Designing a minibinder against Fusobacterium SlyA

The surface covered on SlyA, a transcriptional regulator from Fusobacterium, runs from its N-terminus along a helix bearing leucines and polar side chains to a neighbouring loop with an exposed isoleucine.

Target sequence: MKCTYRSLMLQNHLSYQKKVYDRLSKNNLSLSIGQPKIFDFLLDCDECMQKDIALGCQIEPASVTSVLLQMEQKGYIFRRNKNGNRRSLYVSLTEVGEKTAKKVREIMEEVEKDALNGISGEEIEELIFLLSKVNENLIK

Starting binder, 63 residues: DELEFYARLAEFYMDNPAAFYRAVKDAYAAANGGSVDDEDFAKFYIDFLELTFRKYIKYEDSQ

Predicted structure:
């Protein structure tokens, strides 16, 4: 089997995602597509515009609206307009949402740790440096 | 050919992930009586997508 950068990048991403959803299920967290990324994003964001979530999570705007509606209906987030502007929705985690988001992040970090098992700290630093360089080249 | 089928699916996903998602969800709904639990679908979709790309890698290796 011939491994290339593009095949490994994609396979690693998909395998990581599968491990996260498997472990979420094991922890009785039944989440829809996109919800884990949004939870993780919102932990670092005091109050985010809905469009910033779509951009930061790389989710189509129409899809992010549907996912956020589901999260709001389950009590994970609340949304509000500022100054009556219905197209500029702001999103915050509820107290329950924050607890869930912390658990989601914990699981994501556990899967990441498992993926890096047997790789030294120096090698991990070099890996991150190289991947950052690749990303800089792609976003120019 | 089964591998070629999955290769076309992988190409579809890479071309338009949002359209791929909707197509798979619609097919899943049709197979399950027309309604979809989004959380149950998420598990199926993640597994299906990972399988699709495992098959795609095998297809490329067979070329």
């Amino acid at each position: 089997m011939k491994c290339t950068y593009r095949s490994l990048m994609l396979q690693n991403h998909l395998s990581y995602q599968k491990k996260v959803y498997d472990r979420l299920s094991k922890n009785n967290l039944s989440l829809s597509i996109g919800q884990p990324k949004i939870f993780d994003f919102l932990l670092d964001c005091d109050e985010c515009m809905q469009k910033d979530i779509a951009l930061g999570c790389q989710i189509e705007p129409a899809s992010v609206t549907s996912v956020l509606l589901q999260m709001e209906q389950k009590g994970y987030i609340f949304r509000r307009n500022k100054n009556g502007n219905r197209r500029s929705l702001y999103v915050s985690l509820t107290e329950v949402g924050e607890k869930t988001a912390k658990k989601v992040r914990e699981i994501m970090e556990e899967v990441e740790k498992d993926a890096l098992n047997g790789i030294s700290g120096e090698e991990i630093e070099e890996l991150i440096f190289l991947l950052s360089k690749v990303n800089e080249n792609l976003i120019k | 050919d089964e591998l070629e089928f999955y290769a076309r699916l992988a190409e579809f996903y890479m071309d338009n992930p949002a359209a791929f998602y909707r197509a798979v969800k619609d097919a899943y709904a049709a197979a399950n009586g027309g309604s979809v639990d989004d959380e149950d679908f998420a598990k199926f979709y993640i597994d299906f997508l990972e399988l699709t790309f495992r098959k795609y890698i095998k297809y490329e290796d067979s070329q």

The binder's third helix makes most of the starting contacts, reaching target L10 and L14, the K18 and Y21 region, and loop residue I33. All structures and binding changes here come from a model's predictions, not from measurement. Mutations always refer to the binder, and each candidate is built on and compared with the incumbent, the best design so far.

1. Problem: What follows from Y45W and F53L in the third helix? Solution: The candidate ranks far lower. In the incumbent, binder Y45 rests on target I33, and binder F53 on target L10 and L14. The model cannot place the mutant reliably, so either the larger ring or the smaller leucine could be responsible.

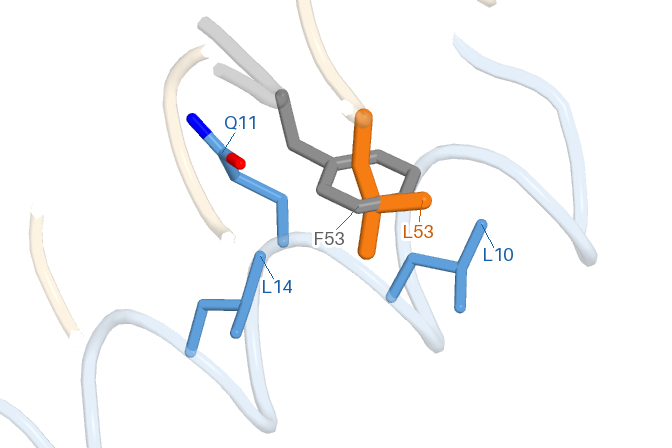
F53L beside target L10, Q11 and L14, with the old side chain gray, the new one orange and target residues blue. These views use one predicted model apiece and draw its polar contacts as dashes; the text follows the consensus of the predictions, so the two can differ.

2. Problem: How do A18D and Y21R in the second helix combine with D47N in the third? Solution: They are predicted to be tolerated, with little change, and the incumbent stays. Binder D18 hydrogen-bonds to the backbone of target E60 but approaches its like charge, while binder R21 keeps contact with target I33. Binder N47 trades a salt bridge with target K18 for a hydrogen bond, and binder K43 loses its bridge to target D22. Gains and losses may cancel.

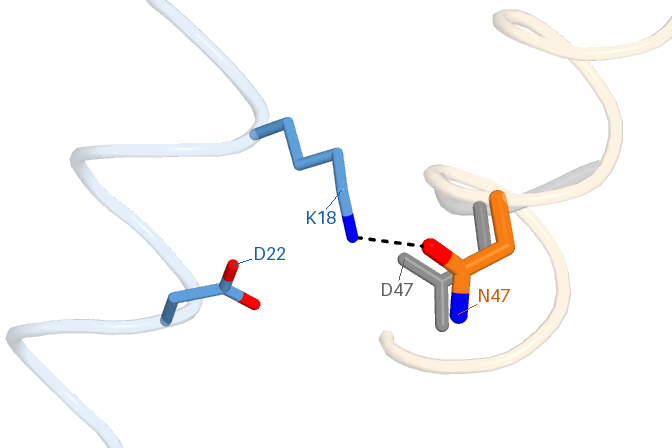
D47N with target K18 and D22.

3. Problem: What do A42Y and E50T do? Solution: Predicted affinity is much lower, and the binding pose is uncertain. Binder A42 normally sits against target S32 and I33, where a tyrosine may not fit. Threonine also shortens the side chain that lies along target K18.

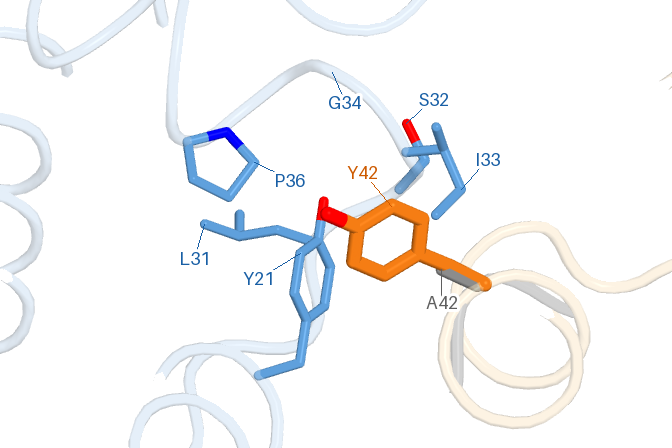
A42Y, overlaid on the incumbent's pose, near target Y21 and L31 to G34.

4. Problem: What is the effect of D38L, I46R and D47L? Solution: They are predicted to be severely damaging, leaving no dependable pose. The leucines cannot supply the incumbent's hydrogen bond to target Q70 or salt bridge to target K18. Arginine puts a charge where binder I46 nestles among target Q17, K18, Y21 and I33, plausibly a further cost.

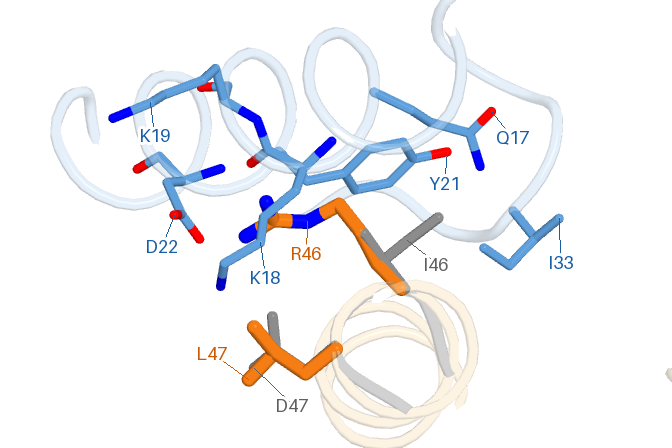
I46R and D47L, overlaid on the incumbent's pose, near target Q17, K18, Y21 and D22.

5. Problem: How does a candidate with Y21A, K43R and I46L compare? Solution: By the model, it is far less likely to bind, and its placement is unclear. Alanine removes the binder ring touching target I33, and leucine reshapes the packing at position 46. Arginine retains the charge that pairs with target D22, making it the least obvious suspect.

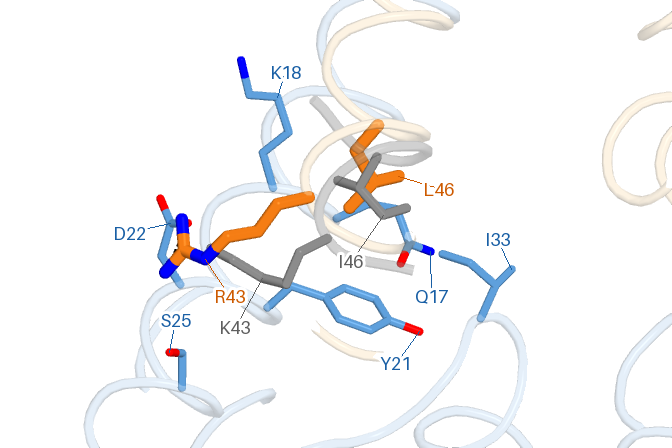
I46L and K43R near target K18, Y21, D22 and I33.

6. Problem: Where do E39D, I46Q and E50F lead? Solution: The candidate is predicted to bind much more weakly, with no settled pose. Binder E39 touches target S30 and L31 and pairs with target K74, which a shorter aspartate may struggle to reach. Polar glutamine and bulky phenylalanine meanwhile replace residues packed against target K18.

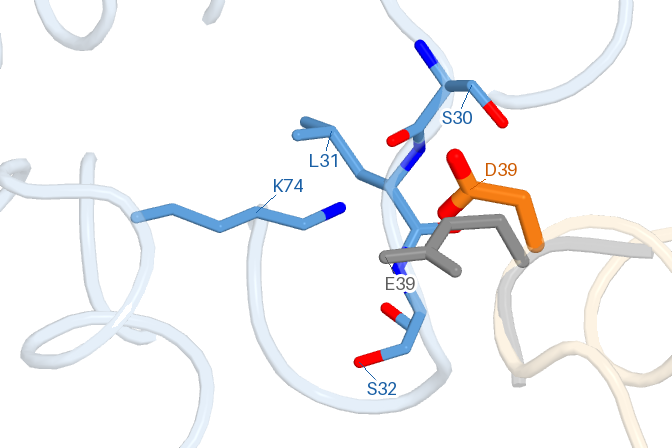
E39D, overlaid on the incumbent's pose, with target S30, L31, S32 and K74.

7. Problem: What happens with D38T and A42R? Solution: This pair ranks far lower, and the model finds no convincing complex. Threonine alters the binder's hydrogen-bonding partner for target Q70. Arginine, like the earlier tyrosine, may crowd position 42 against target S32 and I33, though neither is tested alone.

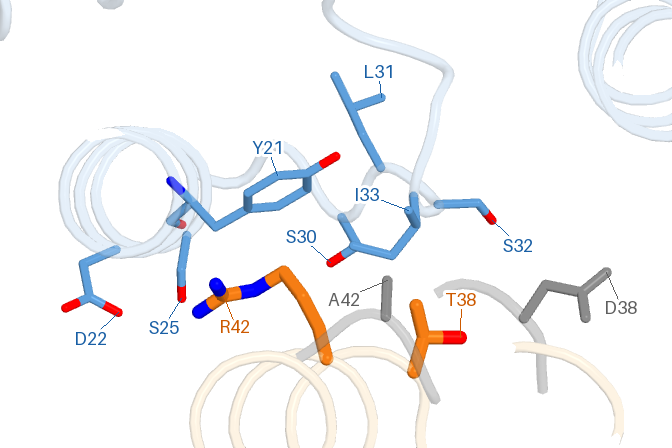
A42R and D38T near target Y21 and S30 to I33.

8. Problem: What comes of D38E with K43R? Solution: Predicted affinity is higher, and this becomes the incumbent. Binder E38 still touches target Q70 but loses the hydrogen bond. Binder R43 keeps the salt bridge to target D22, lies against target Y21, and hydrogen-bonds to that residue's backbone and to target S25. Arginine's broad, donor-rich tip may outweigh its nearness to positive target K18.

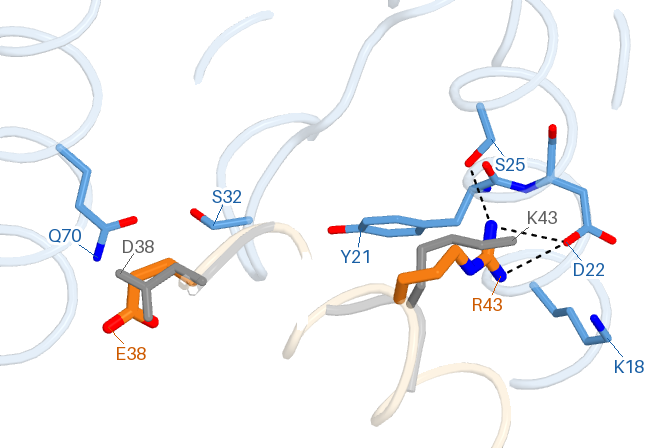
K43R and D38E with target K18, Y21, D22, S25 and Q70.

9. Problem: How do A18S and F53G fare? Solution: The candidate is more likely to bind, by the model, and takes over as incumbent. Binder S18 gains a hydrogen bond to target E60 without adding a negative charge. Glycine gives up most of the packing on target L10 and L14, but binder Y13 now reaches target L10, binder M14 target R6, and binder E50 target Q11. Removing the ring may let the helices settle differently, although binder R43 loses its bond to target S25.

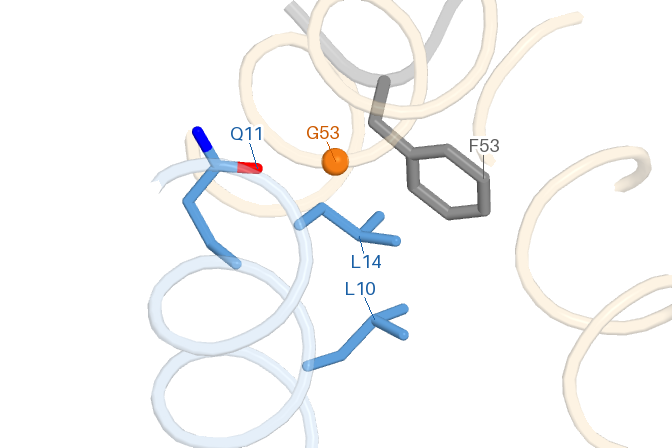
F53G beside target L10, Q11 and L14.

10. Problem: What results from Y21E, plus E60D and D61K near the binder's C-terminus? Solution: The set is predicted to be advantageous and is carried forward. Binder D60 loses a salt bridge to target R6, but keeps hydrogen bonds to target T4 and S7, packs against both, and adds a bond to the T4 backbone. The shorter acid may fit this helix start more snugly. Binder E21 still touches target I33, now joined by binder F41, while binder K61 only grazes the target.

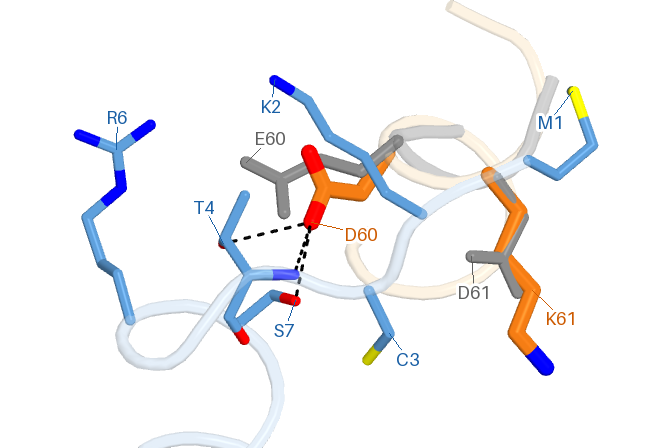
E60D and D61K beside target M1 to T4, R6 and S7.

11. Problem: What about R43P and D47F? Solution: Binding is predicted to be far weaker, and no trustworthy pose emerges. The mutations remove the charges behind the salt bridges to target D22 and K18. Proline, lacking a backbone hydrogen-bond donor, may also disrupt the third helix.

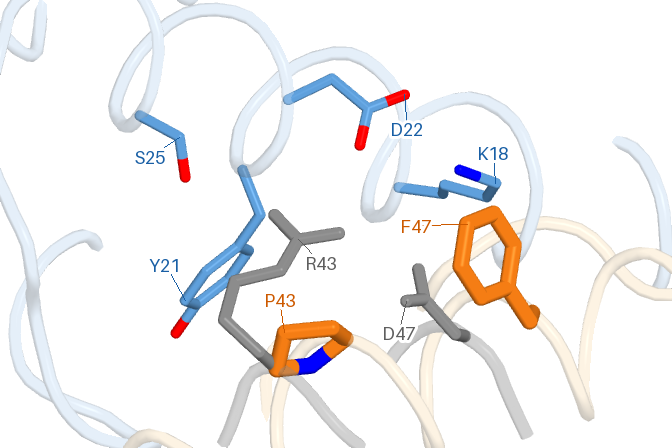
R43P and D47F, overlaid on the incumbent's pose, with target K18, Y21, D22 and S25.

12. Problem: How does the interface respond to I46Y, G53Y and I57N? Solution: The candidate ranks much lower. Binder Y46 still meets target Q17, K18 and Y21, and binder Y53 adds contacts from target S7 to L14. However, binder N57 abandons isoleucine's packing on target C3, S7 and L8, and binder R43 no longer rests on target Y21. The new rings may prop the helices apart, so added contacts need not help.

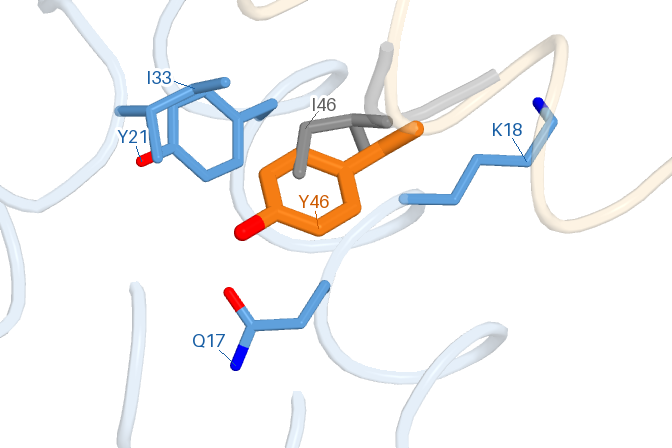
I46Y among target Q17, K18, Y21 and I33.

13. Problem: What do R43H, R54L and I57V bring? Solution: Predicted affinity falls sharply, and the pose is unresolved. Histidine is shorter than arginine and mostly neutral, so probably cannot sustain the bridge to target D22. Binder R54 bonds to target Q11 through its backbone, which leucine retains, while valine trims the packing near target C3.

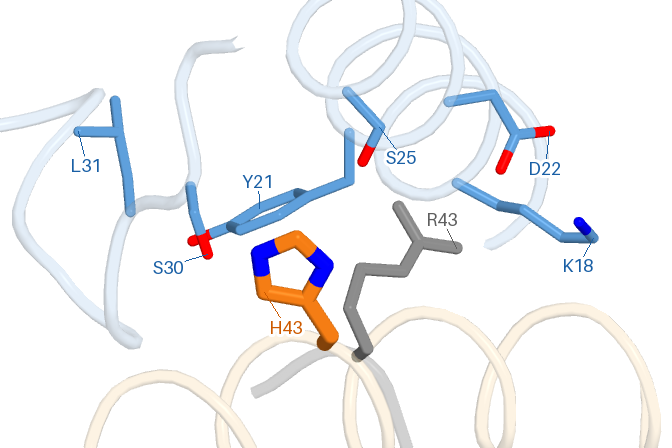
R43H, overlaid on the incumbent's pose, with target K18, Y21, D22 and S25.

14. Problem: What is the verdict on R22H, I46T and L49F? Solution: The model finds the candidate much less likely to bind and cannot position it securely. Binder R22, in the second helix, pairs with target E60, and binder L49 packs on target L14. Both contacts are put at risk, while threonine makes position 46 smaller and more polar.

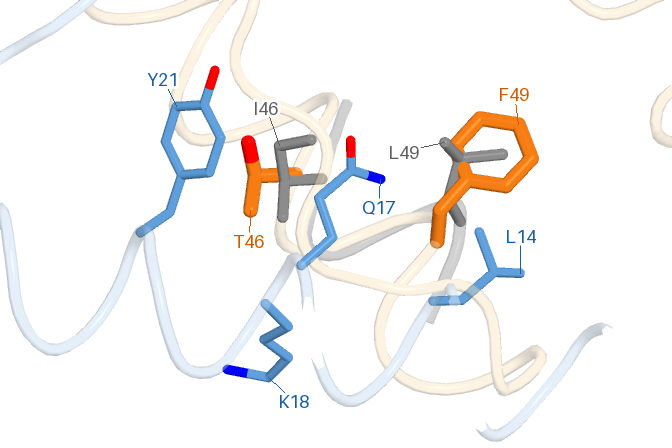
I46T and L49F, overlaid on the incumbent's pose, with target L14, Q17, K18 and Y21.

15. Problem: What changes with E39K and Y56F? Solution: The ranking is about level, so the incumbent remains. Binder K39 turns the salt bridge with target K74 into a meeting of like charges. Binder F56 loses a hydrogen bond to target R6 but packs against it, and binder D60 gains a bridge to that arginine. This may compensate, or the lost polar contacts may matter little.

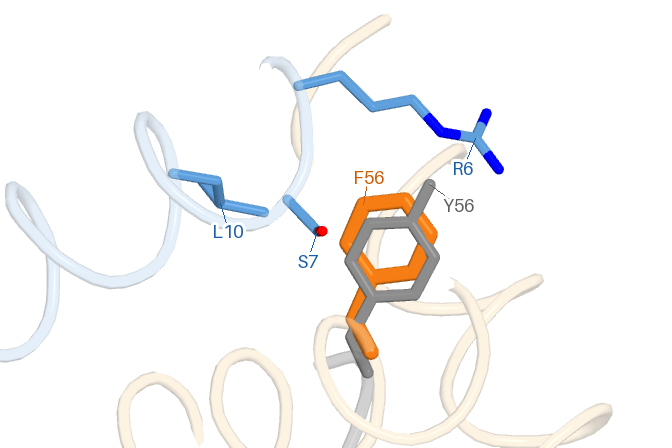
Y56F beside target R6, S7 and L10.

16. Problem: How do L51E, I57V and K61I perform? Solution: The candidate is predicted to bind more tightly and becomes the incumbent. Binder I61 packs on target C3, which lysine only brushes, and a nonpolar side chain plausibly suits that cysteine. Binder V57 keeps target C3, S7 and Q11 but loses L8. Position 51 has no steady target contact before or after, so contacts cannot explain any contribution from it.

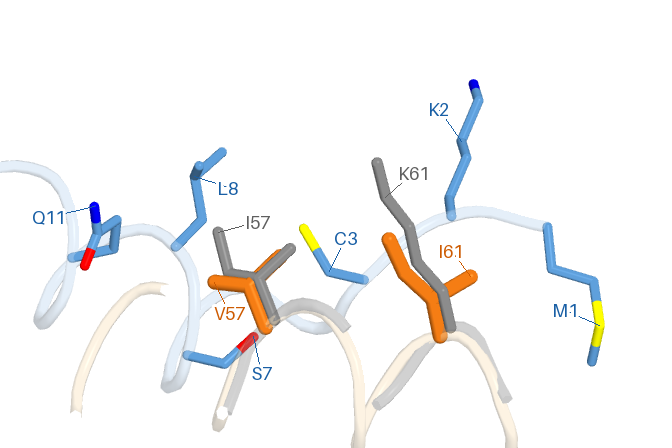
I57V and K61I near target C3, S7, L8 and Q11.

This last incumbent is the best design overall, ranking far higher than the start with a confidently predicted interface. It carries A18S, Y21E, D38E, K43R, L51E, F53G, I57V, E60D and D61I.

Final sequence: DELEFYARLAEFYMDNPSAFERAVKDAYAAANGGSVDEEDFARFYIDFLEETGRKYVKYDISQ

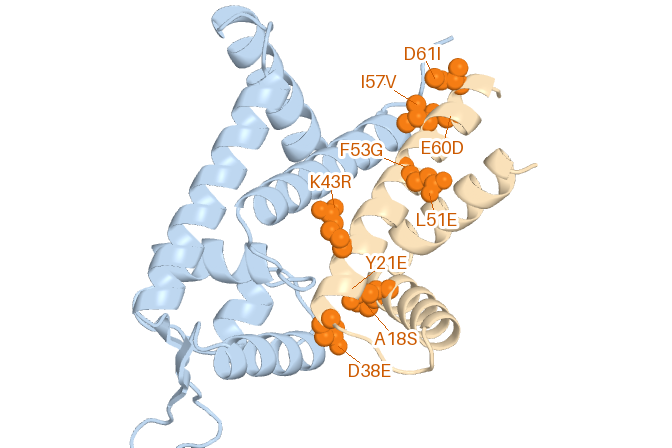
The final complex, with the target pale blue, the binder pale orange and side chains that differ from the start as orange spheres.

What does this target want? Mutations always come in groups, so each preference is an inference. The predictions favor a third helix with small A42 against the target's S32 and I33, nonpolar I46 against its Q17, K18 and Y21, and Y45 and L49 covering its I33 and L14. Beside this core they favor arginine at binder position 43 for target D22 and Y21, and a hydrogen-bonding partner at 47 for target K18.

Toward the target's N-terminus, they favor glycine at binder position 53, aspartate at 60 for target T4 and S7, and branched nonpolar residues at 57 and 61 for target C3. On the second helix, serine at 18 appears to suit target E60, while positions 21 and 39 accept either charge. The predictions argue against bulk at binder position 42, proline or histidine at 43, and replacing I46, since every candidate that does so ranks far lower.